The site on bacterial mycothiol acetyltransferase poses a mixed chemical problem: a helix exposes nonpolar side chains among charged ones, with strand residues and an N-terminal loop nearby. A binder has to cover the greasy surface while leaving the polar groups with partners or with water.

The target sequence is: MINENLAYLSVLPLEDLKIERSSFSCSVEPLEKYFHKYVSQDVKKGLAKCFVLINEQQSRIVGYYTLSALSIPITDIPQERISKGVPYPNIPAVLIGRLAIDTNFQKQGYGKFLIADAIHKIKNATVAATILVVEAKNDDASSFYERLGFIEFKEFGGTHRKLFYPLTKLIK

The starting design, a helical minibinder of 78 residues, is: MEEMKKLIENVDKLSDLEIFVGFYDFRKNENLSSNDREKLKEIFKELLEELGPGREKIAERLRKIFRELMKFYYGDKD

The predicted pose of the binder on its target:
């Protein structure tokens, strides 16, 4: 009955999640509260898609992220980081609006796993995106994304740090 | 398999994220199942051999990434 060769981790759309969302805790209240209370509304309204990483053997929620489309003014990107020959004032992008890992699974590489899953989905989507955008709520998140190779947008007066990853760097 | 060979050919130009994503994509695109654990190990061994001698630092990066993926897919321990 128990097969130790079963998949250890699965990524599910929120609509397929069977584990109670209240079991998830990441110690960052806005991310936790969003997952508990608000994400289903956003998904139903088409404001975001939500994907949940679960541990199949433990029936535990490991983490989640959201995806949504956005348009980025090309002037927000450092000039040296812009692909040459883009003739448009705005470029298509995908936002990871939220990404969080349960406290019991933090600092074990699962954040990178979620980023890789997001990139895989974007590369196989029927809608084009040139960059992946994240918002870092604090210095730890910024450091995480920067270590993965994300680049800060040009400075502006916002309270949140936005970073991006050029998706063309992941081709071939 | 051809995608993975191209990845190895360019490995010096790739970040750890790019390599990780490449292996992540490979497993997803090949639709490998739990029964393919040993196949994936063999493929990785072949890729390390393709890397060749004298590139020990790169080989260690690849081994670390492979161990991470096997941990995530199959629950393997370090």
């Amino acid at each position: 009955m128990i097969n130790e060769n079963l998949a250890y981790l699965s990524v599910l759309p929120l609509e397929d999640l069977k584990i109670e969302r209240s079991s998830f805790s990441c110690s960052v209240e806005p991310l936790e509260k969003y997952f508990h209370k608000y994400v289903s509304q956003d998904v139903k309204k088409g404001l975001a898609k939500c994907f949940v990483l679960i541990n199949e053997q433990q029936s535990r929620i490991v983490g989640y992220y959201t995806l949504s489309a956005l348009s980025i003014p090309i002037t927000d990107i450092p000039q040296e980081r812009i692909s040459k020959g883009v003739p448009y004032p705005n470029i298509p992008a995908v936002l990871i609006g939220r990404l969080a890992i349960d406290t019991n699974f933090q600092k074990q590489g699962y954040g990178k796993f979620l980023i890789a899953d997001a990139i895989h989905k974007i590369k196989n989507a029927t809608v084009a995106a040139t960059i992946l955008v994240v918002e870092a709520k604090n210095d730890d998140a910024s450091s995480f994304y920067e270590r993965l190779g994300f680049i800060e947008f040009k400075e502006f007066g916002g309270t949140h740090r936005k970073l991006f990853y050029p998706l063309t760097k992941l081709i071939k | 398999m051809e995608e993975m060979k191209k990845l190895i050919e360019n490995v010096d130009k790739l970040s750890d994220l790019e390599i990780f994503v490449g292996f992540y994509d490979f497993r997803k695109n090949e639709n490998l199942s739990s029964n393919d654990r040993e196949k994936l190990k063999e493929i990785f061994k072949e890729l390390l051999e393709e890397l060749g001698p004298g590139r020990e630092k790169i080989a260690e990066r690849l081994r670390k990434i492979f161990r991470e993926l096997m941990k995530f897919y199959y629950g393997d321990k370090d």

All structures and binding changes here come from a computational model, and none is measured.

At the start, the binder's second helix lays Leu17, Phe20, Val21 and Tyr24 along the target helix from Lys112 to His120. From its fifth helix, Glu68 forms a salt bridge with target Lys112, while Phe72 and Tyr73 gather around target Phe113. Each trial mutates the best design so far, the incumbent, and is judged against it.

The first trial examines Y24A/K28T/K71T, and predicted binding is diminished. Binder Tyr24 lies across target Phe113, Ala116, Asp117 and His120 and hydrogen-bonds to Asp117; alanine reaches only His120. Binder Thr28 merely grazes that histidine, and Thr71 gives up light contacts with target Tyr8 and Gln108. The pose shifts too. Losing the tyrosine ring is the likeliest cause, though it is not tested alone.

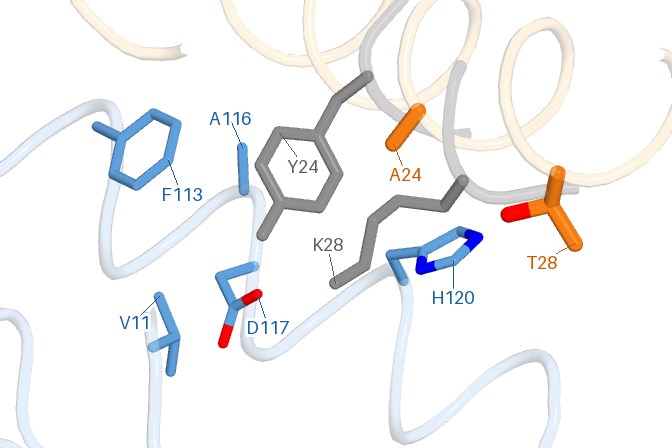
Y24A and K28T, with old side chains gray and new ones orange, beside target Phe113, Ala116, Asp117 and His120 in blue. These views use one predicted model apiece and draw its polar contacts as dashes; some don't hold up in repeat predictions, and the text doesn't count them.

For L17N/V21W/Y24N, the computed verdict is strongly detrimental. The model cannot place this binder reliably, so only the old contacts guide us. Asparagine probably suits neither the nonpolar patch of target Ile115, Leu148 and Tyr165 nor the surface the tyrosine covered, and tryptophan may be too large where valine met target Ala116 and Ile119.

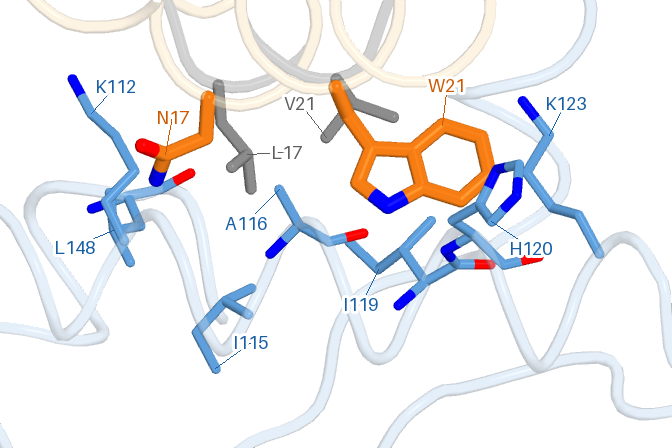
L17N and V21W laid onto the incumbent's pose, near target Ile115, Ala116, Ile119 and Leu148.

With E18L/K71A/Y73I, the binder is predicted to rank far below the incumbent. Again no trustworthy arrangement emerges. Leucine cannot make the hydrogen bond from binder Glu18 to target Tyr165, and a β-branched isoleucine may fit poorly where binder Tyr73 leans on target Phe113. Binder Lys71 has little contact to lose, but the effects cannot be separated.

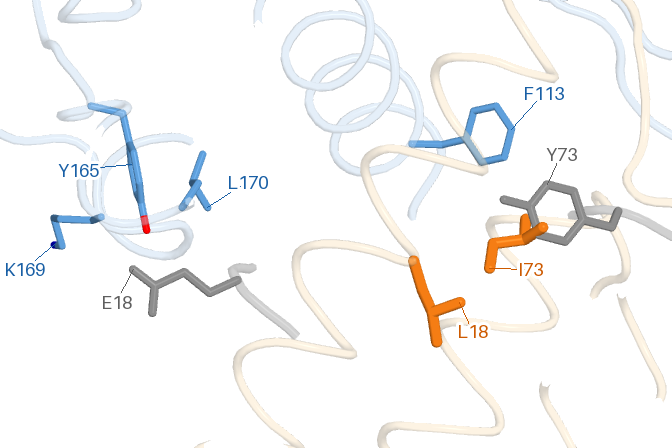
E18L and Y73I laid onto the incumbent's pose, with target Phe113, Tyr165 and Leu170.

S15W is predicted to be very unfavorable for binding. Binder Ser15 sits in a loop just before the second helix and only brushes target Tyr165, yet this mutation alone leaves the docking uncertain. Perhaps the indole has no room, or the serine helps to start the helix.

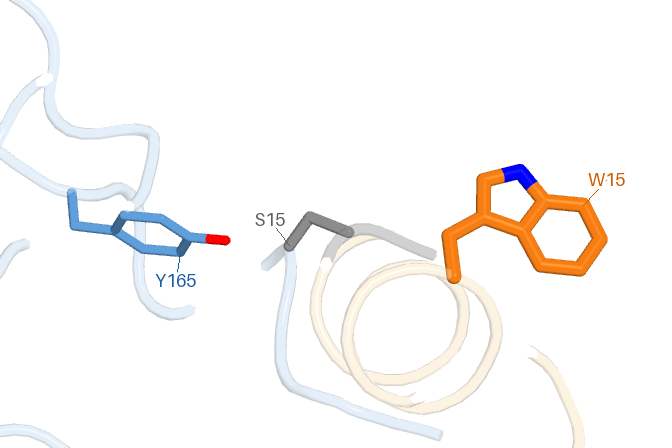
S15W laid onto the incumbent's pose, beside target Tyr165.

The model estimates that L17E/K28Y/F72L/Y73F greatly diminishes binding. It offers no dependable complex to inspect. Glutamate would bring a charge against target Ile115 and Leu148, which is usually costly, and leucine removes the ring that binder Phe72 sets against target Leu9, Gly109, Tyr110 and Phe113. Either could be responsible, as could the accompanying mutations.

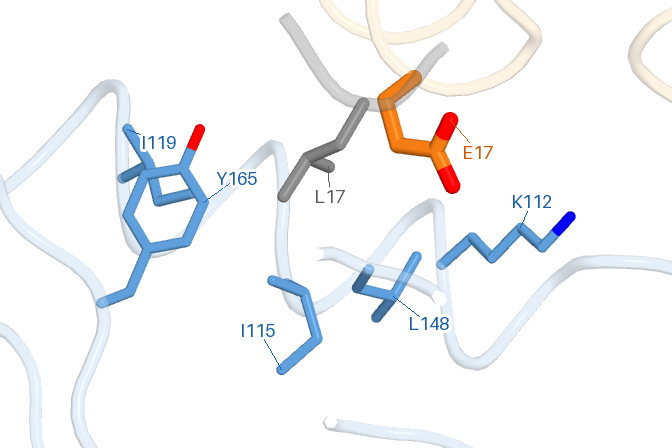
L17E with target Lys112, Ile115, Ile119, Leu148 and Tyr165.

Following L17F, the modelled complex shows improved binding. Phenylalanine keeps the leucine's contacts with target Ile115, Leu148 and Tyr165 and extends to Lys112, Ala116 and Ile119. The larger ring appears to fill this hydrophobic patch more completely, enough to outweigh binder Glu18 losing its hydrogen bond to target Tyr165 and its contact with Leu170. This variant becomes the incumbent.

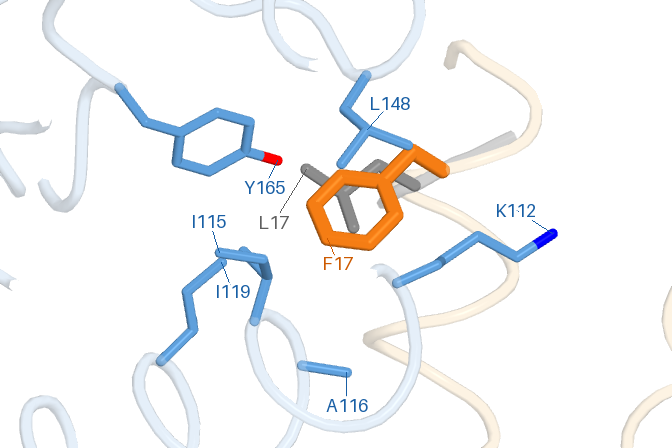
L17F among target Lys112, Ile115, Ala116, Ile119, Leu148 and Tyr165.

Next comes R27F/R67K/K71R, and predicted binding is sharply diminished. Binder positions 27 and 67 have no lasting target contact before or after, and position 71 loses only glancing ones. Yet the pose moves: binder Lys45 meets target Asn3, the salt bridge to target Lys112 breaks, and binder Phe72 leaves target Leu9 and Gly109. The damage seems indirect, and the contacts do not identify its source.

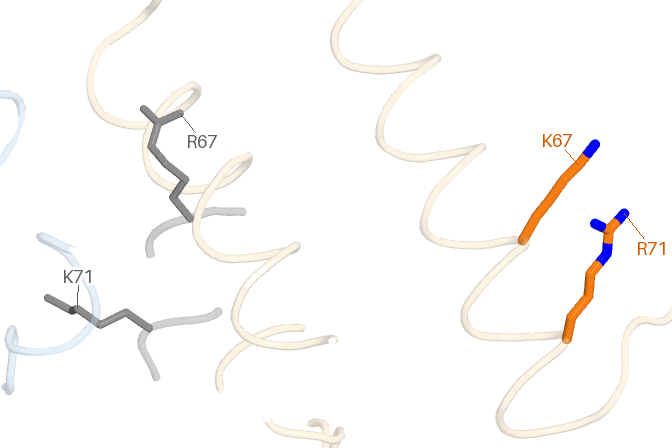
K71R and R67K, with the incumbent laid onto the new pose.

For E9K/K28Q/N35L/K71R, the computed verdict is beneficial. Binder Gln28 rests on target His120 as the lysine did, Arg71 skims target Tyr8, and Lys9 stays out of contact. Binder Leu35 drops the asparagine's faint contacts with target Glu4 and Asn5, but its neighbours Asp36 and Arg37 now engage target Asn5, the latter through a main-chain hydrogen bond. Binder Tyr73 also reaches target Ala7. Better seating against the N-terminal loop may explain the gain, and all four mutations are carried forward.

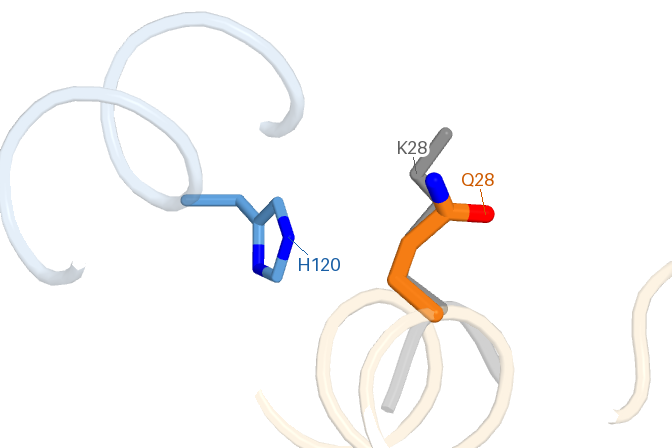
K28Q beside target His120.

With F20S/F72I/Y73A, the binder is expected to rank below the incumbent. Serine abandons the contacts of binder Phe20 with target Lys112, Phe113 and Ala116. Binder Ile72 loses target Leu9, and Ala73 keeps its main-chain hydrogen bond to target Tyr8 but no longer reaches Ala7 or Phe113. Stripping the aromatic rings from around target Phe113 plausibly leaves too little of it covered.

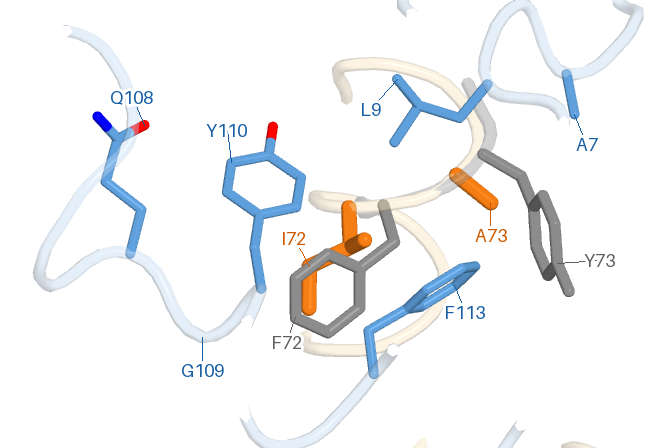
F72I and Y73A with target Ala7, Leu9, Gly109, Tyr110 and Phe113.

L32V/I58S/R67K is favorable for binding in the model. None of these binder positions, in the third and fifth helices, holds a target contact before or after. Elsewhere, binder Arg71 gains a hydrogen bond to the backbone of target Gln108, perhaps through a small adjustment of the helices. The set is kept. With R67K and K71R both now accepted, R27F becomes the main suspect in the seventh trial, although the background differs.

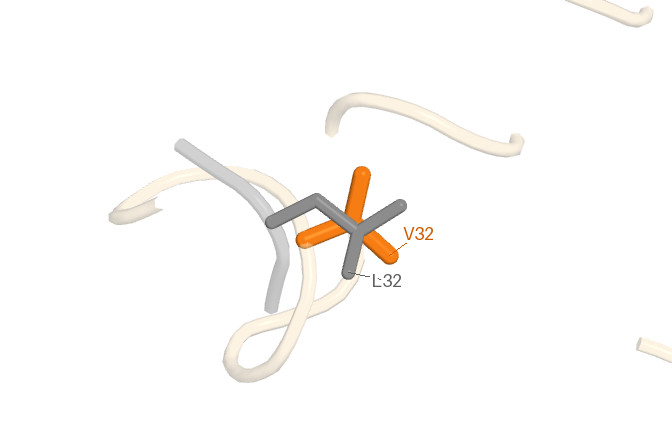
The binder's L32V mutation in close-up.

The model estimates that L40K leaves binding essentially unchanged. Neither side chain at this fourth-helix position engages the target. The main-chain hydrogen bond from binder Arg37 to target Asn5 disappears, which suggests that it contributes little by itself. The incumbent stays.

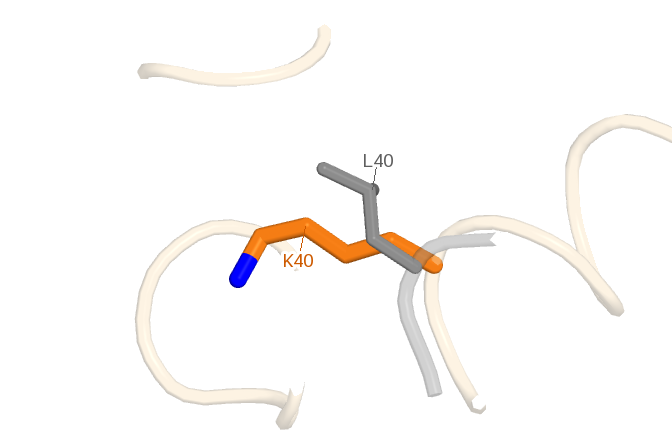
The binder's L40K mutation in close-up.

Following E3Q/L40K/K41Y, the complex shows about the same predicted binding. The mutated positions, in the binder's first and fourth helices, lie off the interface. The same bond to target Asn5 is lost, again without evident cost, and the set is not adopted.

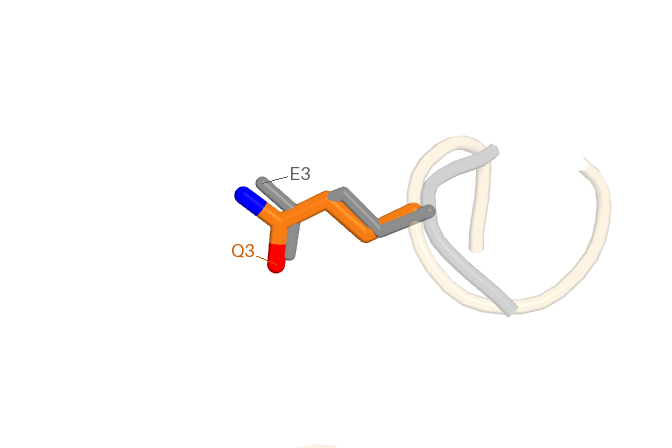
A close view of E3Q on the binder.

Here K41Y is examined alone, and computed binding is hardly affected. Tyrosine finds no stable partner on the target, and neither does the lysine it replaces. An added ring presumably offers little without a surface to cover, and the incumbent stands.

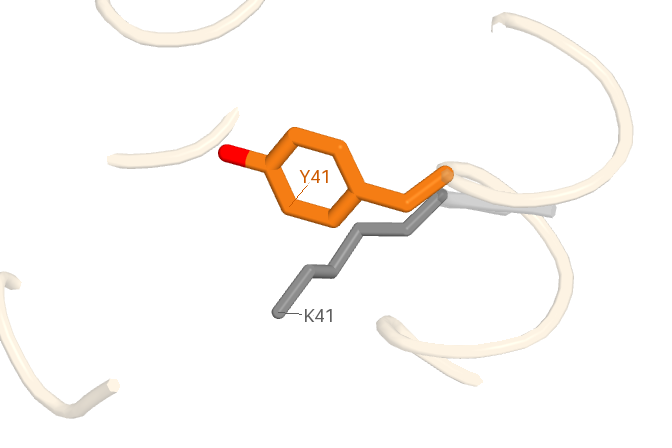
A close view of K41Y on the binder.

For I65T, the predicted verdict is inconsequential. Binder position 65 belongs to the fifth helix but takes no part in that helix's target contacts, which may be why a smaller, more polar side chain is tolerated. Isoleucine is retained.

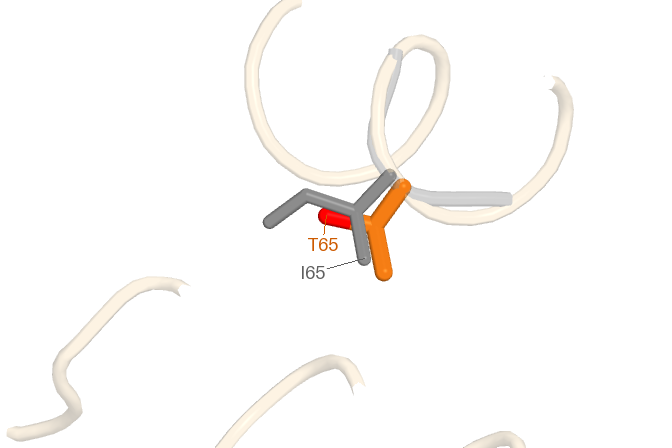
The binder's I65T mutation in close-up.

With E30K, the binder is predicted to rank alongside the incumbent. This reverses a charge on the third helix, where neither residue holds on to the target, so there is apparently no pairing to make or break. The mutation is not kept.

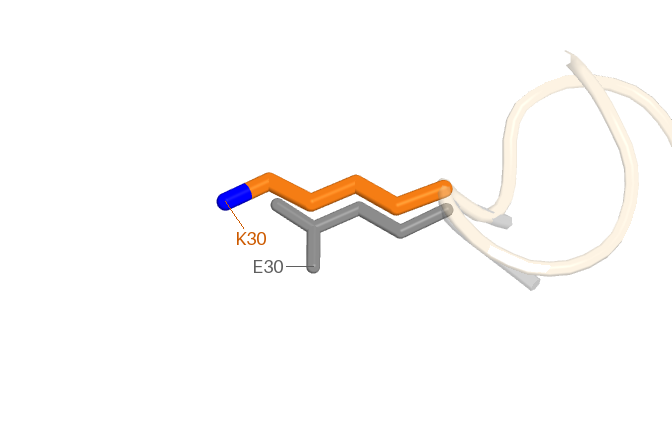
A close view of E30K on the binder.

N29D/K41Y/R63E is predicted to be favorable for binding, and becomes the incumbent. These binder positions, in a loop and the fourth and fifth helices, make no persistent target contact in either form, so the contacts do not explain the gain. K41Y was neutral alone, which points toward the other mutations or the combination. All three make the binder more negative, so a longer-range electrostatic effect is conceivable.

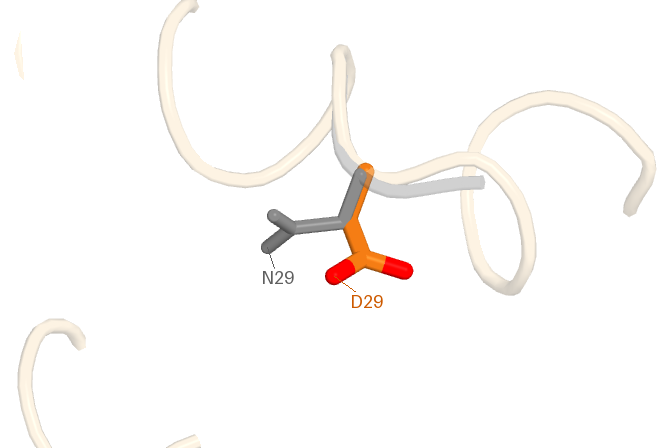
The binder's N29D mutation in close-up.

The model estimates that F17L/F20I/Y73F diminishes binding. Binder Leu17 touches target Tyr165 and Leu170, giving up the ring's hold on the target helix and Leu148. Binder Ile20 and Val21 both lose target Ala116. Binder Phe73 makes main-chain hydrogen bonds to target Tyr8 and Leu9 but leaves Ala7 and Phe113. New contacts elsewhere, including a hydrogen bond from binder Glu38 to target Asn5, apparently cannot repay the thinner packing.

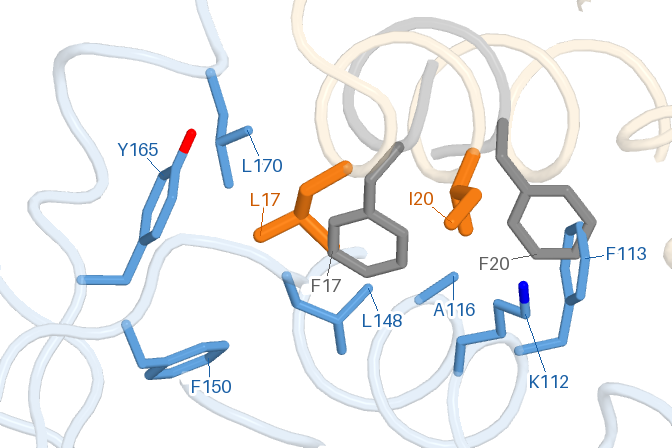
F17L and F20I with target Lys112, Phe113, Ala116, Leu148, Tyr165 and Leu170.

The best design is therefore that of the sixteenth trial, carrying E9K/L17F/K28Q/N29D/L32V/N35L/K41Y/I58S/R63E/R67K/K71R. It is predicted to bind far better than the start, and its interface is modelled with confidence.

Its sequence is: MEEMKKLIKNVDKLSDFEIFVGFYDFRQDENVSSLDREKLYEIFKELLEELGPGREKSAERLEKIFKELMRFYYGDKD

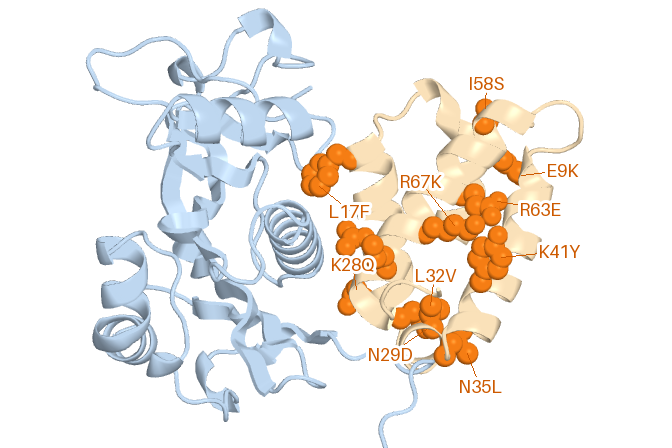
The final complex, with the target pale blue, the binder pale orange and side chains that differ from the start as orange spheres.

The predictions favor a binder that covers the target helix with large nonpolar side chains. The clearest case is phenylalanine at binder position 17, spanning target Ile115, Ala116, Ile119, Leu148 and Tyr165, with a compact Val21 beside it. Aromatic rings at binder positions 20, 24, 72 and 73 surround target Phe113, although the evidence for each comes from combined mutations.

Around that core, the favored design supplies polar partners: binder Tyr24 for target Asp117, binder Asp25 for target His120, binder Glu68 for target Lys112, and binder Arg71 for the backbone of target Gln108. Binder residues 36, 37 and 73 to 75 lie against the target's N-terminal loop, partly through main-chain hydrogen bonds.

The predictions argue against tryptophan at binder position 15, and against combinations that make position 17 polar or shrink the interface rings. Mutations away from the interface are often neutral, but in groups they can move predicted binding either way, so they need checking too.